Mutations in a minibinder designed against a restriction endonuclease

The target was a metagenomic restriction endonuclease, possibly a single domain of it: MTRSADYTPLKLTGEEYRKILKYCARVFPREWVEKWTPRDEDGKPRFGREINFGKKLGPNTIGVLGECALGKEEGTPVQKTLEDRPEHESDAGWDIVIGGLKYDIKTHESIRRPLTKYRCNISRALFNKKKDNDGYIWIFMVLYPGMIPPYGWHAVGWMMKDEFFEKALFHKKGDKSITGNKFEYFAPMYDISIKQIHPYKDIPR

The starting minibinder was: MTEEEKKLNDLNIELIKENIEKVKEVGKQISETKDKKELLKLGRKLITLQATAYNAANSSSPELVKIYEELGDEVFESL

A model of the two together, with the target as the first chain:
Amino acid sequence: MTRSADYTPLKLTGEEYRKILKYCARVFPREWVEKWTPRDEDGKPRFGREINFGKKLGPNTIGVLGECALGKEEGTPVQKTLEDRPEHESDAGWDIVIGGLKYDIKTHESIRRPLTKYRCNISRALFNKKKDNDGYIWIFMVLYPGMIPPYGWHAVGWMMKDEFFEKALFHKKGDKSITGNKFEYFAPMYDISIKQIHPYKDIPR
Amino acid sequence: MTEEEKKLNDLNIELIKENIEKVKEVGKQISETKDKKELLKLGRKLITLQATAYNAANSSSPELVKIYEELGDEVFESL
């Protein structure tokens, strides 16, 4: 029987959400903007040049949203989380410290509240970077039409790095979903079900 | 303000206006679409459009930055 995951709801206000988006737009490199250019009736650039829009901006903004949502749940105001972020890229490899342990936060997008069968993943490329984190925390950002903002964040669980890679299934690029049907893995990847990770409420403090 | 800076500011204003209309359209599509795969793409697109509105302000004067932020905030408030 498929069950709703045991998750901790995380809350961002509309003002906090906007503040995070403004921050991301200021600090992320302009070259991350994916090309999108308004066109006239003849297919030519309407303003005379190609214009980039957020190819990487969106996914990285989603990551900061999750980081801020979790930080807030752990007692750090969103403004402080943003102020404490390094202005330059850092190879430290963790986003939050809880109970003396360093966690990397992974935020997944969803259109429904997470079920225990939903997958939590870490790419092989990220694993191979040998980052200085002790474990992972997974957040699901769920689209809720009609809410303001129209998203909810759910901390679904955690796992120590060594335990995750011992228990996770490895998939090669092109392998089909283990639930069978509709997507292929776009890169070599480890994943595990929410049922198999530790509930966020049980995180060691 | 130089002629080049004015052209860039005018361009950014037009992009914000178009992003506002696209955010409204995506919000409507999210409320009307039942295909789960399409909903996930629309959600990603919504965040990208909102962030892109604020990103345009990074290339503008402080006064225009405030105008762009207010326009982006108006779009968010209308969802």

None of these binders was made or assayed; all structures and binding effects are predictions.

The first design changed lysine 36 to leucine and threonine 52 to isoleucine, both in the binder's second helix. The starting binder, which served as the template, had no reliably modelled position on the target, so neither residue had known partners. The pair probably cost affinity. The more hydrophobic helix still found no definite site, and the mutations were dropped.

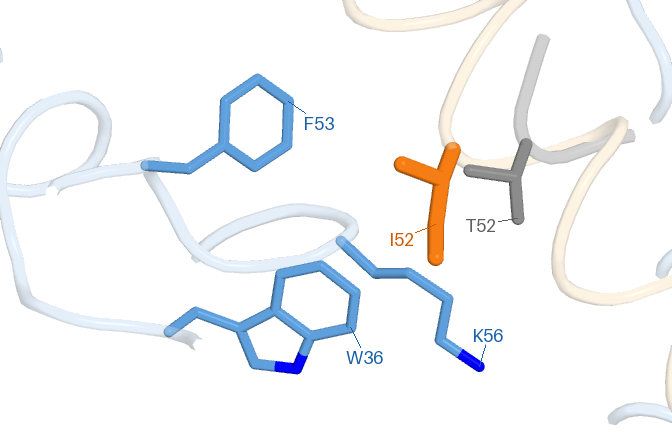
Threonine 52 to isoleucine near target Trp36, Phe53 and Lys56, with the old side chain gray, the new one orange and target residues blue. These views use one predicted model apiece and draw its polar contacts as dashes; the discussion ignores those that don't recur across predictions.

The next design combined asparagine 19 to serine in the first helix with lysine 36 to leucine and serine 59 to asparagine in the second, again at positions without known partners. In the model, this hurt binding. Placement remained uncertain, so no contact could explain the loss.

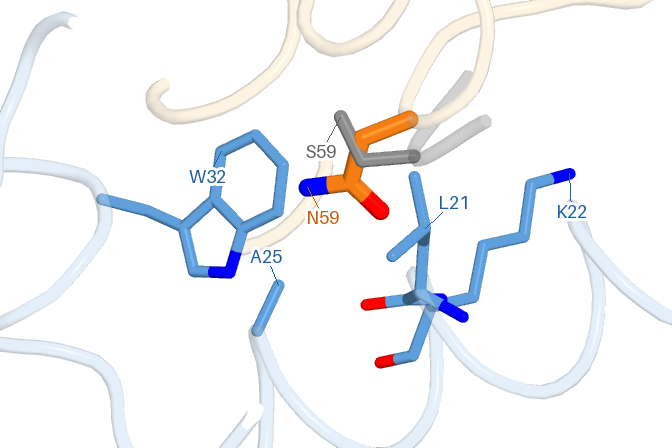
Serine 59 to asparagine near target Leu21, Lys22, Ala25 and Trp32.

Leucine 11 to glutamate, in the first helix, was then paired with lysine 36 to leucine, removing one hydrophobic side chain and adding another. Predicted affinity turned out lower. No dependable interface emerged, and the template stayed.

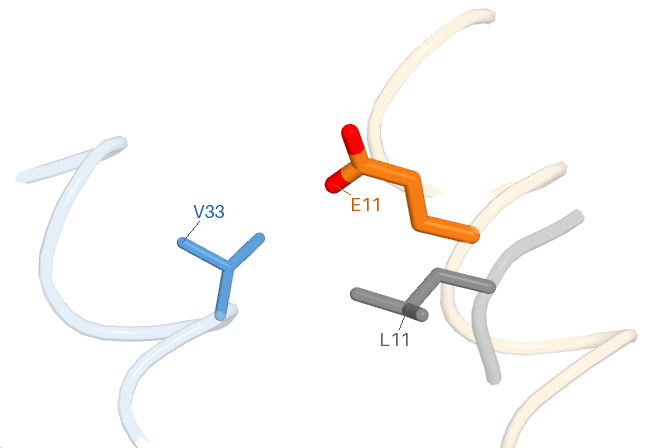
Leucine 11 to glutamate near target Val33.

Another design replaced a charged residue in each of the three helices: lysine 22 to valine, lysine 36 to leucine and glutamate 69 to tryptophan. The likely result was a loss of affinity. The added nonpolar surface did not settle the binder anywhere.

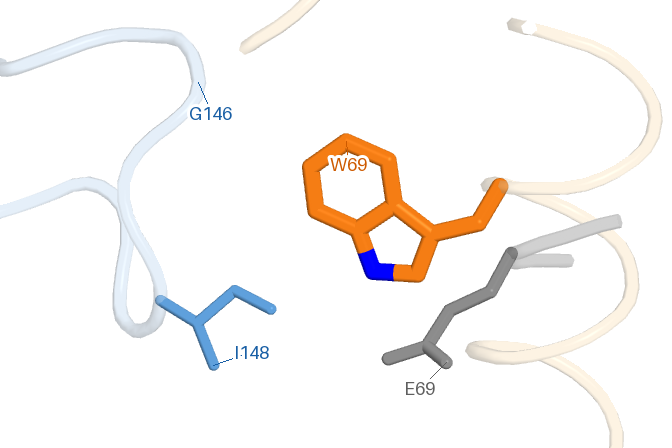
Glutamate 69 to tryptophan near target Gly146 and Ile148.

Lysine 36 to isoleucine, arginine 44 to histidine and threonine 48 to isoleucine made the second helix less positive and more hydrophobic. When evaluated, the set hurt predicted binding. With neither version docked convincingly, the cause was unclear.

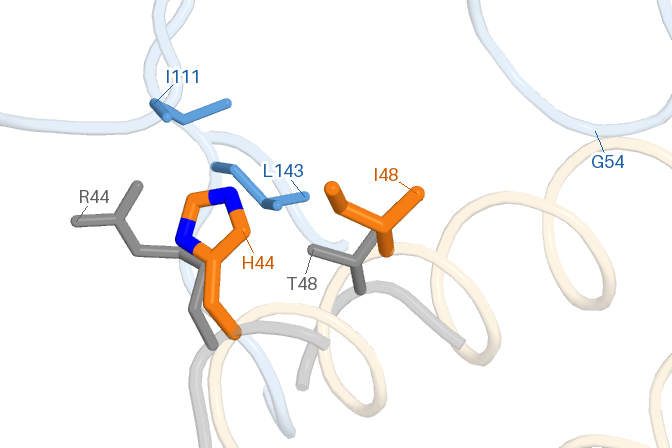
Arginine 44 to histidine and threonine 48 to isoleucine near target Gly54, Ile111 and Leu143.

Leucine 11 to asparagine and glutamate 18 to tyrosine, in the first helix, came with leucine 46 to phenylalanine in the second. Computed affinity was essentially unchanged. Two new aromatic rings left the binding site unresolved, and the template was retained.

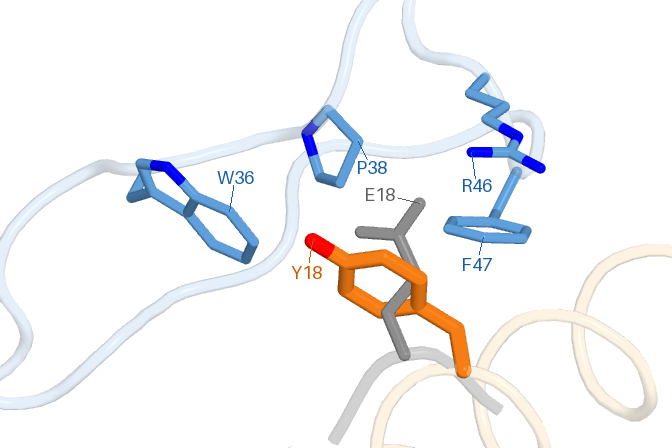
Glutamate 18 to tyrosine near target Trp36, Pro38, Arg46 and Phe47.

Asparagine 19 to arginine added a charge to the first helix, while isoleucine 47 to histidine put a polar ring in the second. This was probably a loss in affinity. The model offered no trustworthy contacts to account for it.

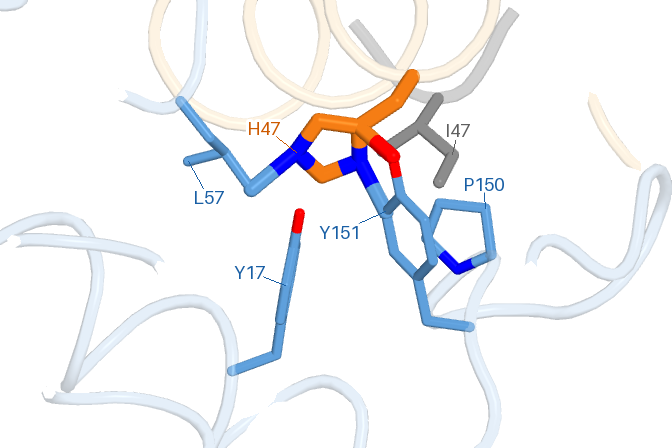
Isoleucine 47 to histidine near target Tyr17, Leu57, Pro150 and Tyr151.

Asparagine 19 to serine was next combined with alanine 51 to valine, midway along the second helix; neither original residue had known partners. Together they helped predicted binding greatly, and this design became the template. The binder now had a well-defined position, with Val51 nestled against target Leu21, Cys24, Ala25 and Leu57, while Ser19 made no lasting contact. Valine's two extra methyl groups plausibly filled a hydrophobic hollow that alanine could not, although the mutation was not tested alone.

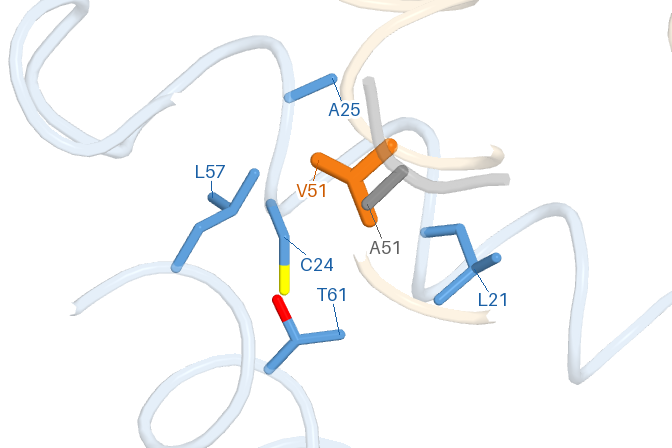
Alanine 51 to valine among target Leu21, Cys24, Ala25, Leu57 and Thr61.

The following design changed glutamate 18 to methionine, threonine 48 to phenylalanine and phenylalanine 76 to tyrosine. Glu18 had lain against target Trp36 and Pro38 and formed a salt bridge with target Arg46. Thr48 had touched target Leu57, and Phe76, in the third helix, had grazed target Arg18 and Ile148. Predicted affinity turned out far lower. The binder lost its defined placement, perhaps because methionine gave up the ion pair or a ring crowded position 48.

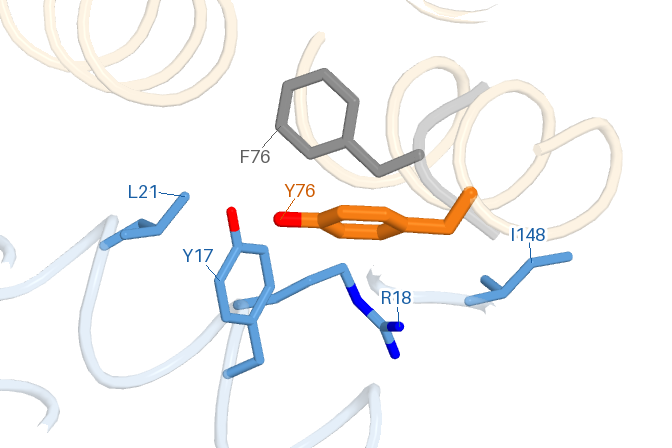
Phenylalanine 76 to tyrosine, overlaid on the template's pose, near target Tyr17, Arg18, Leu21 and Ile148.

Arginine 44 to glutamine, glutamine 50 to alanine and glutamate 69 to aspartate shortened three interface residues. Arg44 had rested on target Pro59 and paired with target Glu109, Gln50 had hydrogen-bonded to target Tyr17 and touched target Leu21, and Glu69 had leaned on target Lys22. The probable effect was a large loss of affinity. No stable placement survived. Removing a salt bridge and a hydrogen bond together could explain this, but their shares could not be separated.

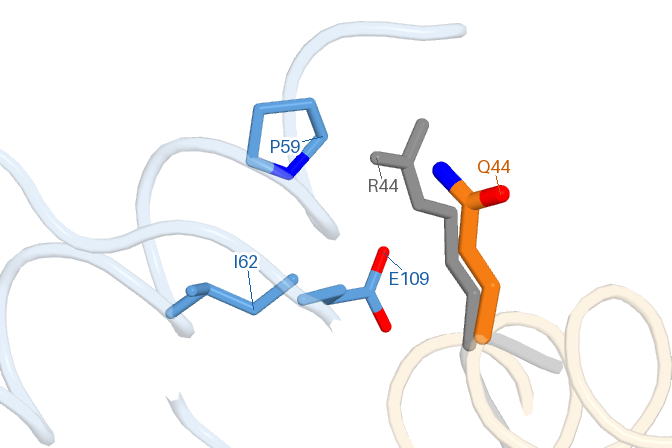
Arginine 44 to glutamine near target Pro59, Ile62 and Glu109.

A more conservative design changed leucine 40 to isoleucine and phenylalanine 76 to tyrosine. Leu40 had fitted against target Glu109, Ser110 and Ile111, whereas Phe76 had only skimmed target Arg18 and Ile148. The pair hurt modelled binding and was discarded. Tyr76 settled against target Tyr17, Ile148 and Pro149, but Ile40 merely brushed target Glu109 and Ile111. Isoleucine branches closer to the backbone than leucine, and its poorer fit may have outweighed the tyrosine's new contacts.

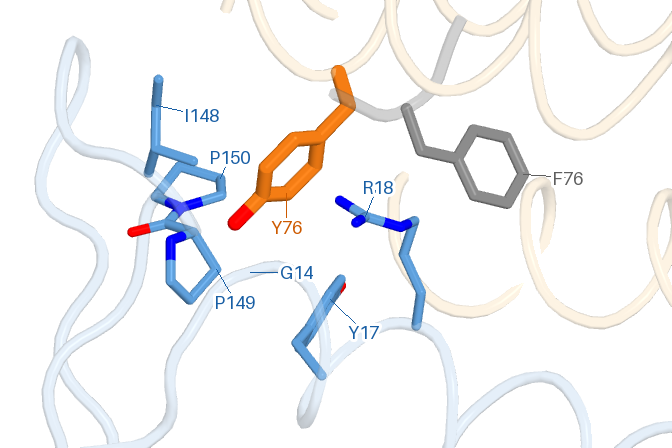
Phenylalanine 76 to tyrosine near target Tyr17, Arg18, Ile148, Pro149 and Pro150.

Lysine 36 to leucine and threonine 52 to isoleucine were then joined by valine 51 to alanine. Lys36 had touched target Ile111, close to the like charge of target Arg112. Val51 had occupied its hydrophobic hollow, and Thr52 had met target Val33 and Phe53. Computed affinity fell sharply. The binder again lacked a clear site despite keeping Ser19, which supported, without proving, the idea that Val51 anchored it.

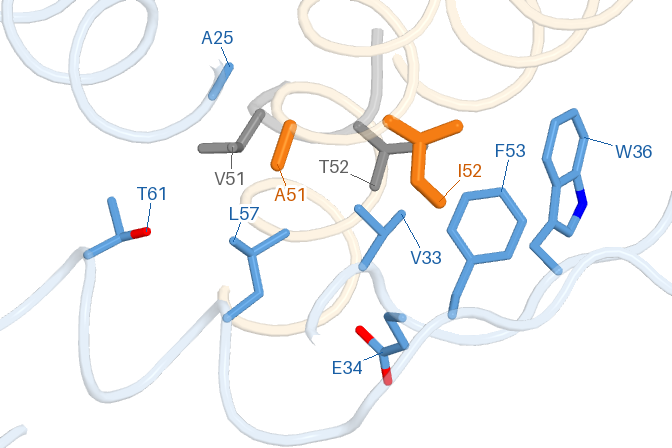
Valine 51 to alanine and threonine 52 to isoleucine, overlaid on the template's pose, near target Ala25, Val33, Phe53 and Leu57.

Glutamine 50 to tryptophan and valine 51 to glutamine altered the neighbors that had hydrogen-bonded to target Tyr17 and filled the hollow beside target Leu21, respectively. Affinity was probably much reduced. The model no longer placed the binder reliably. A polar amide would suit that nonpolar hollow poorly, and a bulky indole might not reproduce the hydrogen bond of Gln50.

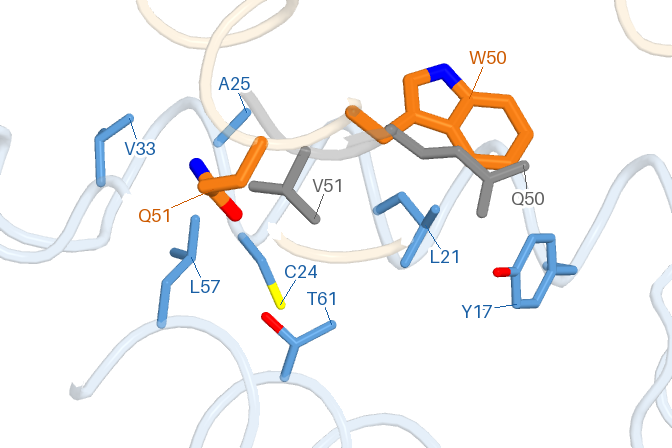
Glutamine 50 to tryptophan and valine 51 to glutamine, overlaid on the template's pose, near target Tyr17, Leu21, Cys24 and Leu57.

The next design changed glycine 27 to alanine in the first helix and serine 59 to asparagine at the end of the second. Gly27 had no persistent target contact, and Ser59 had only just reached target Arg30. The pair helped predicted binding, and this design became the template. Asn59 hydrogen-bonded to target Arg30, presumably aided by its longer reach, while Ala27 stayed clear of the target but may have steadied its helix. Asn59 had also appeared in an earlier, unfavorable design, where there was no settled interface for it to extend.

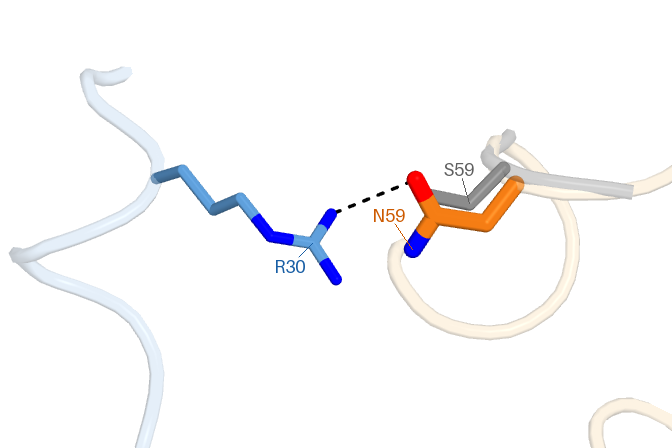
Serine 59 to asparagine beside target Arg30.

Lysine 36 to tryptophan, valine 51 to tryptophan and aspartate 73 to tryptophan followed. Lys36 had remained beside target Ile111, and Val51 now also touched target Thr61. Asp73, in the third helix, had formed salt bridges with target Arg18 and Lys22. Predicted affinity turned out far lower. The defined interface vanished; tryptophan was probably too large for the hollow at position 51 and could not replace the charge at 73.

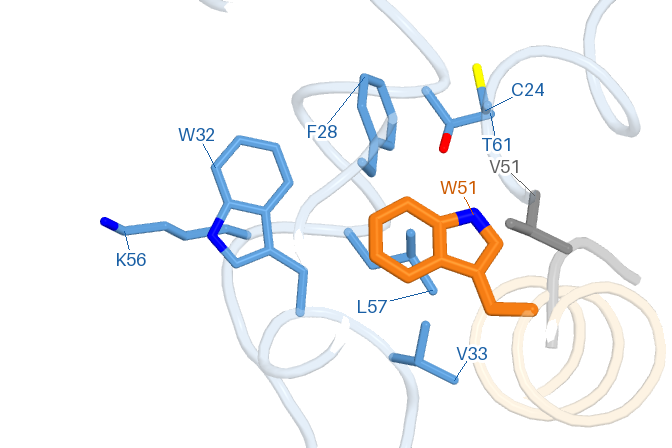
Valine 51 to tryptophan, overlaid on the template's pose, near target Cys24, Phe28, Trp32, Leu57 and Thr61.

Lysine 24 to glutamate in the first helix and serine 61 to asparagine in a loop accompanied threonine 52 to isoleucine. Only Thr52 had steadily touched the target, here at Val33 and Trp36. This was probably a gain in affinity, and all three mutations were kept. Ile52 lay against target Glu34 and Phe53, while Glu24 and Asn61 had no steady partners. Elsewhere, binder Leu15 gained contact with target Trp36, and binder Asn55 with target Ala25. Better nonpolar packing was a plausible cause, though not an isolated one. Both unfavorable designs containing Ile52 had carried Leu36 and lacked Val51, suggesting that its value depended on context.

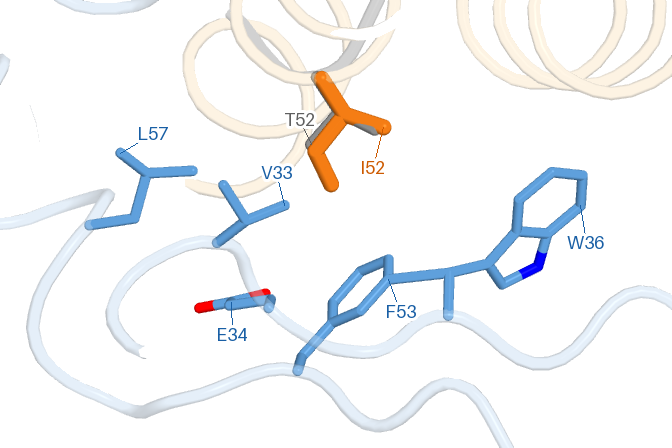
Threonine 52 to isoleucine near target Val33, Glu34, Trp36, Phe53 and Leu57.

That design was the best overall, with far stronger predicted binding than the start: MTEEEKKLNDLNIELIKESIEKVEEVAKQISETKDKKELLKLGRKLITLQVIAYNAANNSNPELVKIYEELGDEVFESL

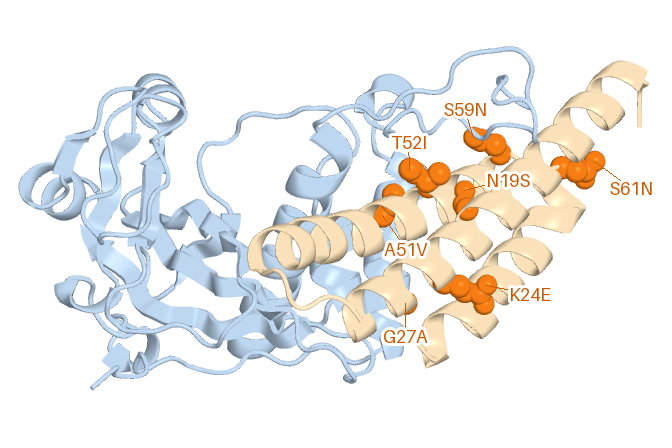
The final complex, with the target pale blue, the binder pale orange and side chains differing from the start as orange spheres.

The predictions favored an interface carried by the binder's second helix. At its center was a compact hydrophobic side chain, valine at 51, against target Leu21, Cys24, Ala25, Leu57 and Thr61. Nonpolar residues extended the fit: Leu40 at target Ile111, Ile47 at target Ile62, Met141 and Tyr151, and Ile52 at target Phe53. The first helix covered target Trp36 with Leu15, Glu18 and Lys22.

Around this core, the models favored matched polar groups: a positive Arg44 for target Glu109, a negative Asp73 for target Arg18 and Lys22, and the amides Gln50 and Asn59 for target Tyr17 and Arg30. They disfavored designs that made position 51 smaller, polar or bulky, put isoleucine at 40, or removed the salt bridges, although each such mutation came with others. Added hydrophobicity appeared to pay only where the side chain matched the shape of the target.